# Interface substitutions in a helical minibinder against an intradiol dioxygenase-domain protein

The target was an intradiol ring-cleavage dioxygenase domain-containing protein from Pseudomonadota; enzymes of this family open catechol rings between the two hydroxyl-bearing carbons. Every complex described here, and every judgement of better or worse binding, was computed from predicted structures; nothing was measured.

Target sequence: MKISRREFAAGAAGVALSAGLDPNSAGAQQRLRPTGQETLGPYYPVRTPASNDPDLTHYPGRQGRASGQLIELTGRVLDTAGRPLPQARITIWQANAAGRYTNPVDHNPVPLDPNFLGVASFRVGRDGSYRLRTVKPGPYPEPSGTIRTPHIHFDVTNADYRLVTQMYFPGESLNATDLLLSTLAVRHRDPASAICNRAATSEPGLLAYSWDIVLLT

The binder was a 65-residue helical minibinder, and each variant was compared with the template, meaning the best design so far.

Starting binder sequence: MMTRKEIIESIKKNIIRLVILLELLPQQEELEKKGFKPQNGDSASDLRVAIEDVIEKIKELIKEL

Folding the sequences together gives this model.
């Protein structure tokens, strides 16, 4: 990996053994690395309706379900000591399975899904936990000509911190060429930390994932 | 020795990385202005360093054309 002139100078001053631990956590116990920020992007939701149990795949009181691979995402919002942050609010937005956002500025020539909400905003539980039911987002081209690997945008806010980031999926060949994901390494972050983990599921047709979000407090 | 085609492709990738960092910098500057604590390795100062490093990489690649 090529280290930039300025990053090399900063890295040389740190003399850190980058074994996946934050050098600033060299005390008596290991600390979790903070989740890296990512760009907000052009599709931040115009409206963020609150939800107690976010499910992007079905409008209450309607028949029909969003097209695509049904997924359930769970995790916790934690500080670097692994303690839950129960005051966090999560806002998410994502493309549908075809790669189209509900934000009207998205002109990607694939169809909207009338059963897909695409956006949710919710509070975490008292133990920092969150759960989201959605469909796996499709890849899509950006105006720059690159193809974005499947990802979900997160805006995580509490009284002291705001983190805008993106979560990625394991097993996607496009992860190798997604420049936003690889830009984490330019900033001395492990891109794997942005990739969620597969989890066990008991529901047929549902894929489960887990992803913890770590804030420096 | 990189081919001319490989050098051009690397320049294109690094230009896109530069655009990404240039989008991220004002986003982070706004958060810090509002008093939010930067995540480790993602401060506005860190992003400025990353930007300069990508610019230097692009300049090095251009010299190889």
């Amino acid at each position: 990996m090529k280290i930039s002139r300025r990053e090399f100078a900063a890295g040389a001053a740190g003399v850190a053994l980058s074994a996946g631990l934050d050098p600033n956590s060299a005390g008596a116990q290991q600390r979790l690395r903070p989740t890296g920020q990512e760009t907000l992007g052009p599709y931040y939701p115009v409206r963020t309706p609150a939800s107690n149990d976010p499910d992007l795949t079905h409008y209450p009181g309607r028949q029909g379900r969003a097209s695509g691979q049904l997924i359930e995402l769970t995790g916790r919002v934690l500080d670097t000591a692994g303690r839950p942050l129960p005051q966090a609010r999560i806002t998410i937005w994502q493309a549908n399975a075809a790669g189209r956002y509900t934000n009207p500025v998205d002109h990607n020539p694939v169809p909207l899904d009338p059963n897909f909400l695409g956006v949710a905003s919710f509070r975490v539980g008292r133990d920092g936990s969150y759960r989201l039911r959605t469909v796996k987002p499709g890849p899509y081209p950006e105006p720059s000509g690159t193809i974005r690997t499947p990802h979900i945008h997160f805006d995580v806010t509490n009284a002291d911190y705001r983190l805008v980031t993106q979560m990625y999926f394991p097993g996607e060949s496009l992860n190798a060429t997604d420049l936003l994901l690889s830009t984490l390494a330019v900033r001395h972050r492990d891109p794997a930390s942005a990739i969620c983990n597969r989890a066990a599921t008991s529901e047929p047709g549902l894929l489960a994932y887990s992803w913890d979000i770590v804030l420096l407090t | 020795m990189m081919t001319r085609k490989e050098i051009i492709e690397s320049i294109k990738k690094n230009i896109i990385r530069l655009v990404i960092l240039l989008e991220l910098l004002p986003q982070q500057e706004e958060l810090e202005k509002k008093g939010f604590k930067p995540q480790n390795g993602d401060s506005a100062s860190d992003l400025r360093v990353a930007i300069e490093d990508v610019i230097e990489k692009i300049k090095e690649l251009i010299k190889e054309l």

In the starting model, one face of binder helix 1 lay against the target. I16, I20 and L21 met a patch around target L179, L180 and T183, while L24 covered target Q37, E38, T39 and R187. Q27 hydrogen-bonded to the backbone of target E38 and L40. The binder loop then crossed a target strand edge: F36 sat on D160, Y161 and R162, K37 and Q39 reached T217 and L216, and D42 formed salt bridges with R187 and R189. Helix 2 contributed little beyond L47, which rested on R187.

## The rim of helix 1 and the outer face of helix 2

As long as K13L, E56Q and K57E were included together, the binder was predicted to underperform the template. K13 had only grazed target L179, whereas L13 packed against it. Position 56 touched nothing before or after, and E57 gained a contact with target K2. Small contacts were lost from L21 to T183 and from Q39 to P34. These changes do not clearly explain the loss, which cannot be assigned to one substitution.

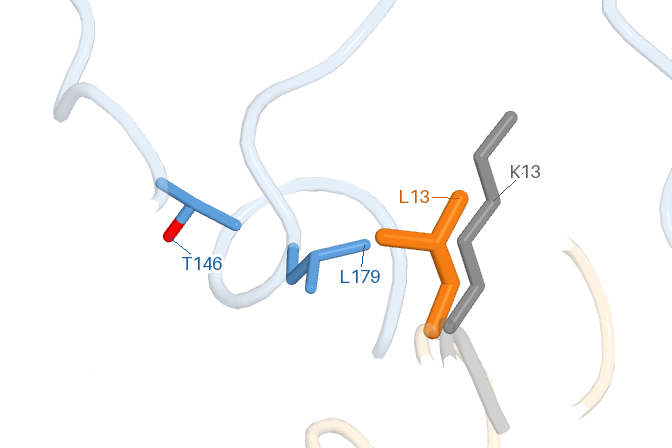
Close-up of K13L, with target residues T146 and L179 in blue, the old side chain in gray and the new one in orange. Each close-up shows one of several predicted models, with close polar atoms joined by dashes; only those that persist from model to model count as bonds in the text.

Binding was next examined for R17I, Q39L and E52A combined, and the predicted result was a loss relative to the template. I17 made the same glancing contacts with the target helices as R17, and position 52 faced no target residue. Q39 had packed on P34 and L215 and hydrogen-bonded to the backbone of L216; L39 rested on Y161 and R162 instead. A plausible reason is that the polar bond was given up without enough nonpolar contact in return.

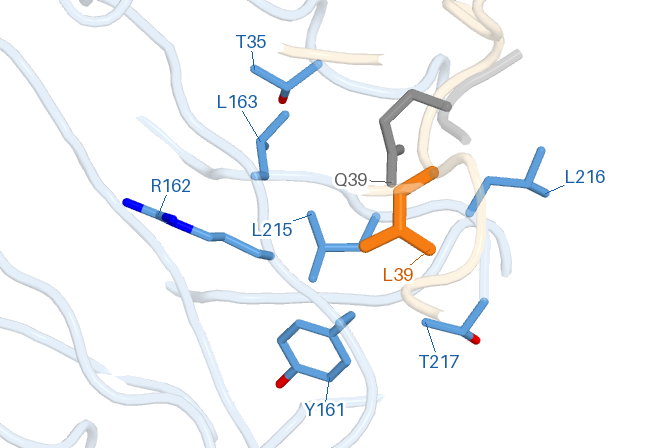
Close-up of Q39L, with target residues T35, Y161, R162, L163, L215, L216 and T217.

## The leucine of helix 1 and the loop acid

Model output for L24N with F36L indicated strongly impaired binding to the target. The template's L24 covered Q37, E38, T39 and R187, and its F36 covered D160, Y161 and R162. The variant's complex was not predicted confidently enough for its new contacts to be read. Both substitutions reduced nonpolar bulk, which may have contributed, but the pair could not be separated here.

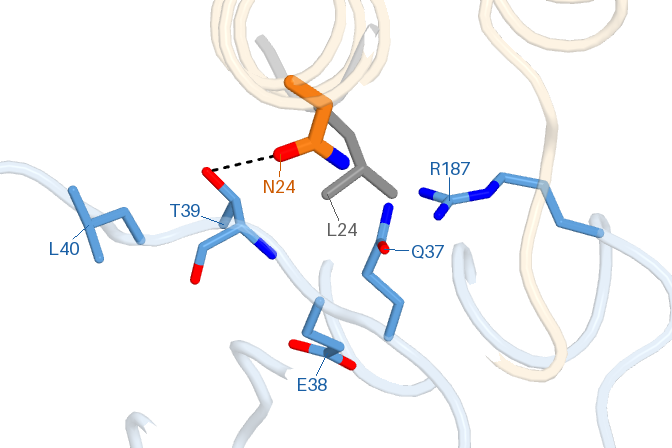
Close-up of L24N, with target residues Q37, E38, T39, L40 and R187.

In silico, D42E should leave affinity for the target about the same. D42 had bridged R187 and R189 and bonded to Q37 through both its backbone and its side chain. E42 kept the backbone bond and the salt bridge with R187, but lost the one with R189. The retained negative charge probably accounts for the tolerance. The template was unchanged.

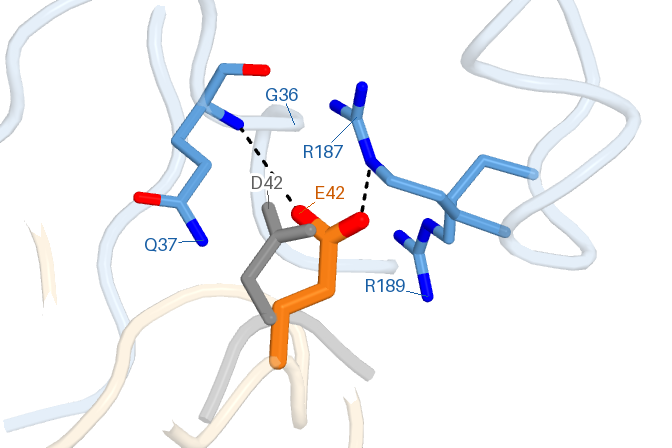
Close-up of D42E, with target residues G36, Q37, R187 and R189.

The next change was L24N alone, and its predicted effect on the binder's hold was much looser. N24 hydrogen-bonded to T39 and still packed on it, but contacts with Q37, E38 and R187 disappeared. Nearby, I20 and L21 lost T183, and Q27 lost its bond to the backbone of E38. With no other substitution present, the loss belonged to position 24: one polar bond apparently did not repay the lost nonpolar cover.

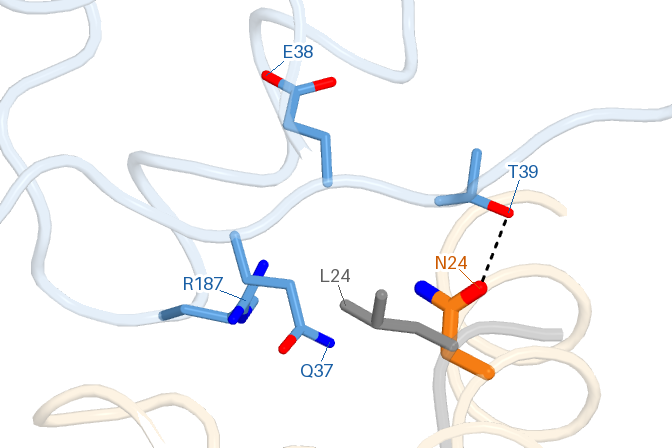
Close-up of L24N, with target residues Q37, E38, T39 and R187.

## The loop aromatic and its neighbors

As long as F36E, P38I and L47I were included, the binder was expected to fall far below the template. E36 had no steady contact where F36 had covered D160, Y161 and R162, and I47 no longer rested on R187. Position 38 grazed L216 in both models. Q27 lost both of its backbone bonds, although N40 gained one to T35. Placing a negative charge near D160 may have been unfavorable, but the three effects remained entangled.

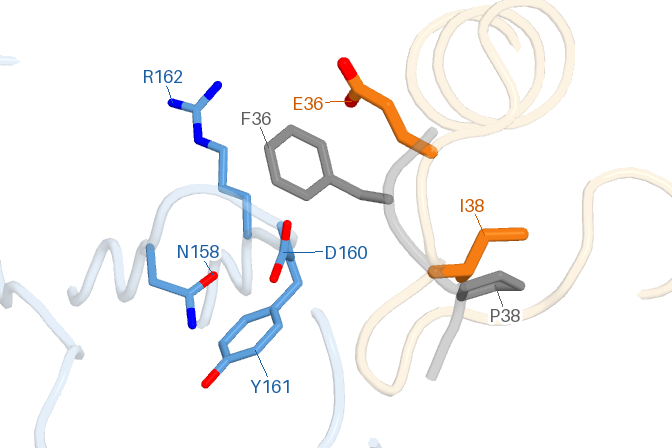
Close-up of F36E and P38I, with target residues N158, D160, Y161 and R162.

Binding was then examined for F36E with D42Q, and the predicted result was a large loss relative to the template. The model did not settle on a reliable arrangement, so only the starting contacts are informative. F36 had supplied an aromatic surface over Y161, and D42 a negative charge beside two arginines. Glutamine is neutral and cannot replace that charge, a likely but unisolated contribution.

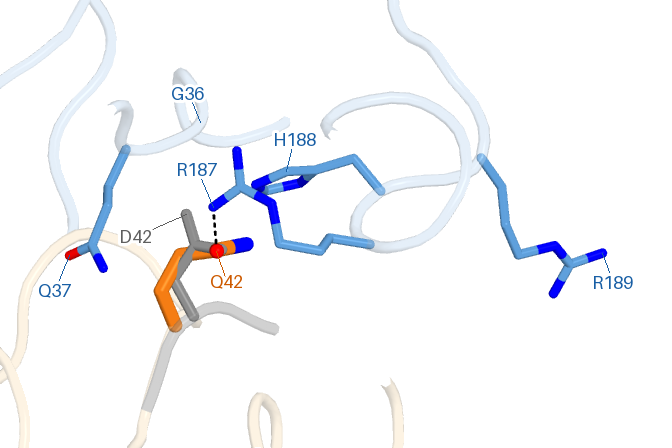
Close-up of D42Q, with target residues G36, Q37, R187, H188 and R189.

Model output for K37Y with E56D indicated severely impaired binding. K37 had packed on Y161 and T217 and hydrogen-bonded to the backbone of T217, while E56 had touched nothing on the target. The variant's interface was too uncertain to interpret. Loss of the lysine's positive charge is one possible cause, though the pair was not separated.

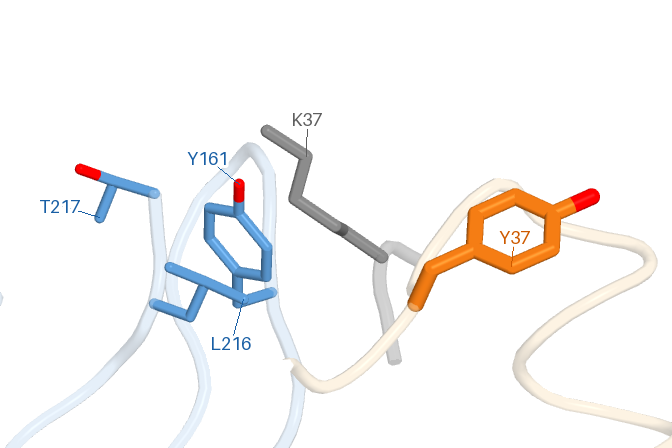
Close-up of K37Y, the variant laid onto the earlier design's pose, with target residues Y161, L216 and T217.

In silico, L21N with L24S should lower affinity for the target substantially. L21 had packed on T183 and R187, and L24 on the Q37 to T39 stretch and R187. No dependable interface was predicted afterward. Two polar side chains in place of two leucines would be expected to weaken a nonpolar contact face, in keeping with L24N alone, but the share due to L21N is unknown.

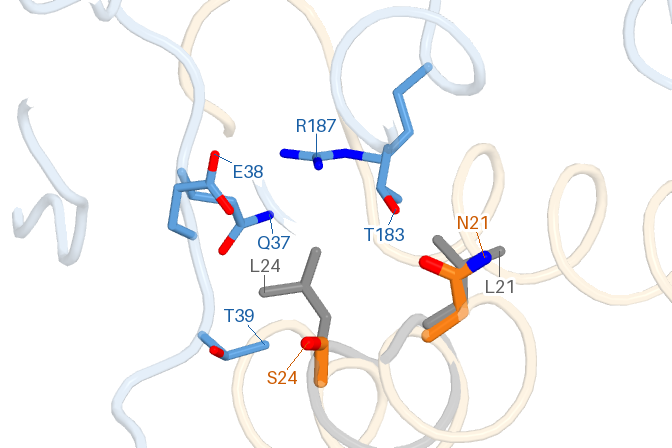
Close-up of L24S and L21N, the variant laid onto the earlier design's pose, with target residues Q37, E38, T39, T183 and R187.

For the change F36I with K37H, the predicted effect on the binder's hold was again much looser. Isoleucine is nonpolar but lacks the aromatic ring that F36 had placed against Y161, and histidine is usually less positively charged than lysine. The new contacts could not be read with confidence, so neither substitution can be singled out.

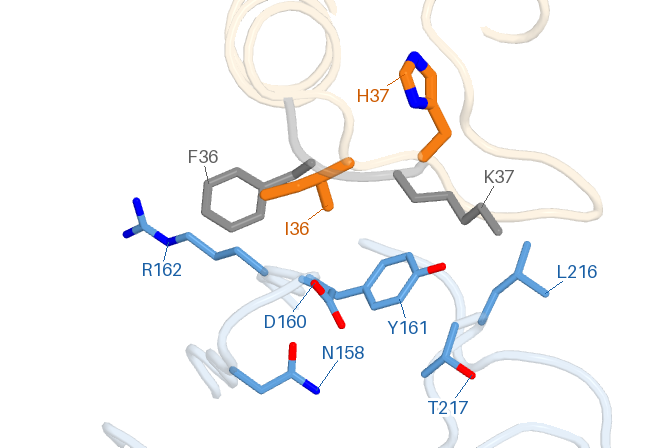
Close-up of F36I and K37H, the variant laid onto the earlier design's pose, with target residues N158, D160, Y161, R162, L216 and T217.

As long as Q39F and E60D were included, the binder was predicted to underperform the template. F39 packed on L163 and L215 but could not reproduce the side-chain bond of Q39 to the backbone of L216. Q28 and D42 also lost contacts with Q37. Position 60 faced no target residue in either model. The missing polar bond offers a tentative explanation.

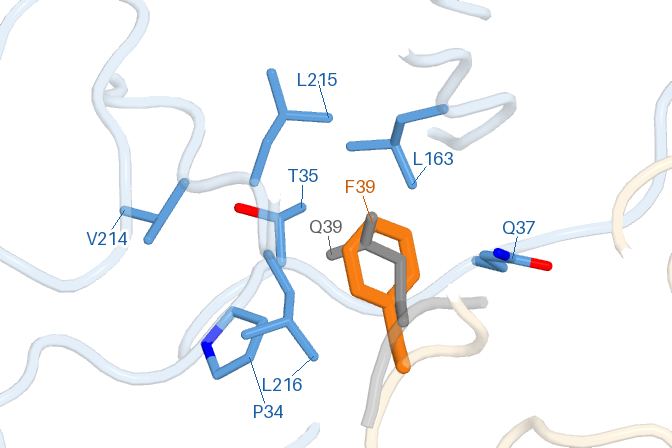
Close-up of Q39F, with target residues P34, T35, Q37, L163, V214, L215 and L216.

## The end of helix 1 and the strand edge

Binding was examined for L31F with L47I, and the predicted result was a gain over the template. L31 had packed on R162 alone; F31 covered R162 and V164. I47 only grazed R187, a weaker contact than L47 had made. K37 gained a backbone-to-backbone hydrogen bond with D160, while Q28 and D42 each lost a contact with Q37. The larger aromatic surface at position 31 may have helped, although the pair was not separated. Both substitutions were carried into the new template.

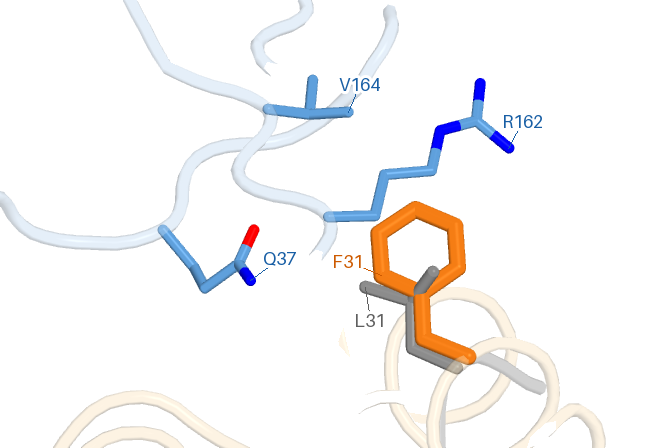
Close-up of L31F, with target residues Q37, R162 and V164.

Model output for R17I, Q39L and N40E, made on that template, indicated improved binding to the target. I17 now packed on T183 and V186. L39 gave up the bond to L216 but spread over Y161, L163, L215, L216 and T217, a much broader nonpolar contact than in the earlier Q39L model. E40 kept its backbone bond to R189 and added another with the backbone of L216. K37 gained a salt bridge with D160. The broader cover at position 39 may have contributed, but credit belongs to the set. All three substitutions were carried forward.

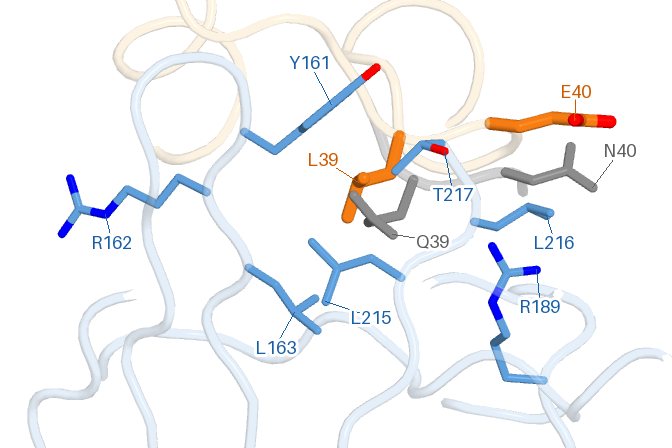
Close-up of Q39L and N40E, with target residues Y161, R162, L163, R189, L215, L216 and T217.

## Helix 2 opposite R187

In silico, A50D should raise affinity for the target. A50 had barely met R187, whereas D50 formed a salt bridge with it; the only recorded cost was the contact between I17 and T183. As the sole substitution, A50D accounted for the predicted gain, probably through the pairing of opposite charges. It joined the template.

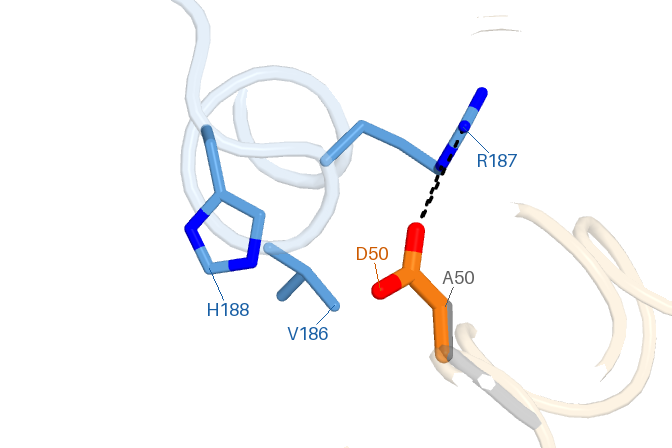
Close-up of A50D, with target residues V186, R187 and H188.

## The loop and helix 1 revisited

The next change was K37N, and its predicted effect on the binder's hold was looser. N37 kept the backbone bond to D160 and the contact with Y161, but lost the salt bridge with D160. I20, L39 and G41 also each lost a contact. Asparagine carries no charge to pair with D160, which is the simplest explanation for this single substitution.

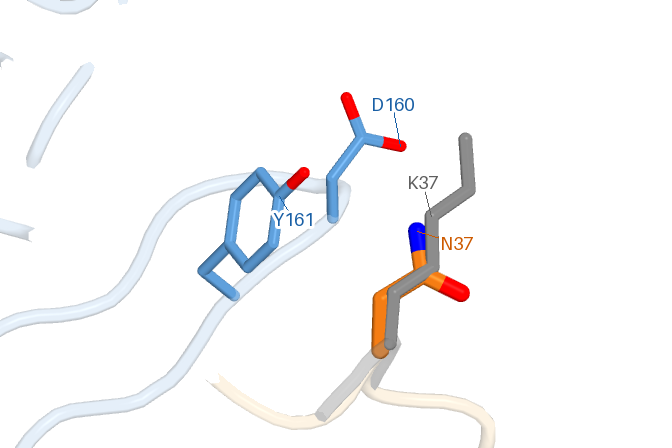
Close-up of K37N, the old binder laid onto the new pose, with target residues D160 and Y161.

As long as F31A, L39V and D42N were included, the binder was predicted to fall far short of the template. A31 barely reached R162, V39 kept only Y161 and L216, and N42 lost both its salt bridge with R189 and its backbone bond to Q37. The whole pose shifted, and L21 and L24 lost R187. Reduced nonpolar bulk is a reasonable partial explanation, without apportioning the loss.

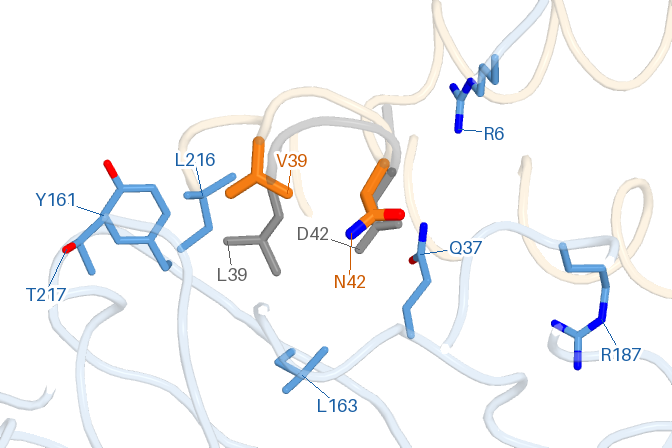
Close-up of L39V and D42N, with target residues R6, Q37, Y161, L163, R187, L216 and T217.

Binding was examined for K37W, L39V and D42N, and the predicted result was a large loss relative to the template. W37 still packed on D160 and Y161 but had no positive charge for D160. V39 touched only P34 and L215. N42 kept its backbone bond to Q37 and gained a side-chain bond to the backbone of T35, yet lost the salt bridge with R189. The loss of charge pairing at two positions may have mattered, but the substitutions were not tested apart.

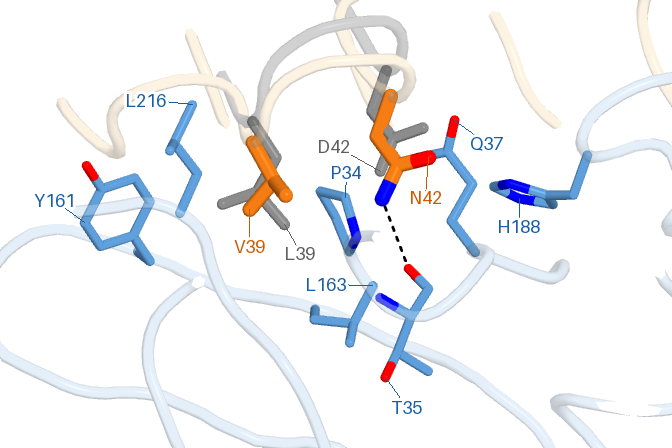
Close-up of L39V and D42N, with target residues P34, T35, Q37, Y161, L163, H188 and L216.

Model output for L21G, Q27L and G35A indicated strongly impaired binding. In the template, L21 packed on R187, Q27 bonded to the backbone of E38 and L40, and G35 grazed D160. The variant gave no trustworthy interface. Leucine cannot make the side-chain hydrogen bonds of Q27, one possible contributor among three. The template therefore remained the A50D design.

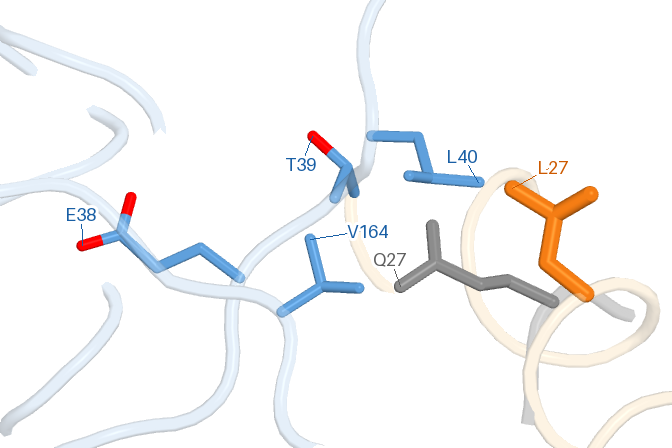
Close-up of Q27L, the variant laid onto the earlier design's pose, with target residues E38, T39, L40 and V164.

## The final interface and what the target favors

The best design overall was the A50D variant, which carried R17I, L31F, Q39L, N40E, L47I and A50D relative to the start. It was predicted to bind far better than the starting design, and its modelled interface was confident.

Final binder sequence: MMTRKEIIESIKKNIIILVILLELLPQQEEFEKKGFKPLEGDSASDIRVDIEDVIEKIKELIKEL

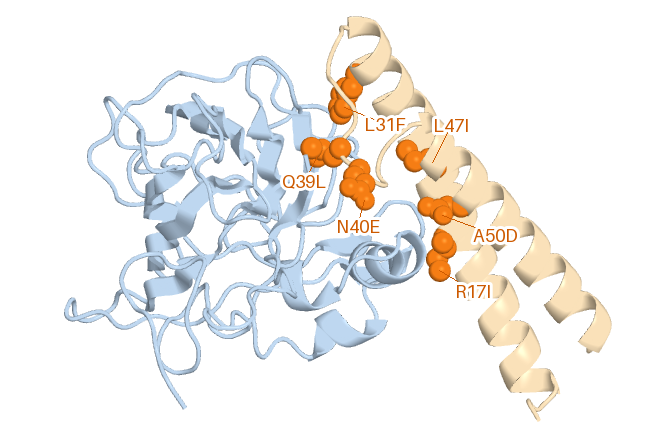
The whole final complex, with the target in pale blue, the binder in pale orange and the side chains that differ from the start as orange spheres.

The predictions favor a binder whose first helix presents a continuous nonpolar face. Position 24 should stay leucine: asparagine there was costly on its own. I16, I20 and L21 extend this face over target L179, L180, T183 and R187, and polar or very small replacements at position 21 appeared only in losing combinations. Q27 is best kept for its bonds to the target backbone, though its replacement was never isolated. Phenylalanine at position 31 belonged to a favorable pair, and alanine there to an unfavorable set.

In the loop, the predictions favor an aromatic residue at position 36, since leucine, isoleucine and glutamate all appeared in losing variants, albeit never alone. Position 37 calls for a positive charge beside target D160, as K37N showed by itself. Position 39 depends on context: leucine accompanied a loss in the first template and a gain once F31 was present and N40E was added. Valine and phenylalanine appeared only in losing combinations.

Opposite target R187 and R189, acidic side chains suit positions 42 and 50. Aspartate and glutamate were nearly equivalent at 42, neutral replacements there occurred only in losing sets, and A50D was favorable alone. The main things to avoid are therefore polar side chains in the leucine face, loss of the positive charge at 37, and loss of the negative charges facing the arginines.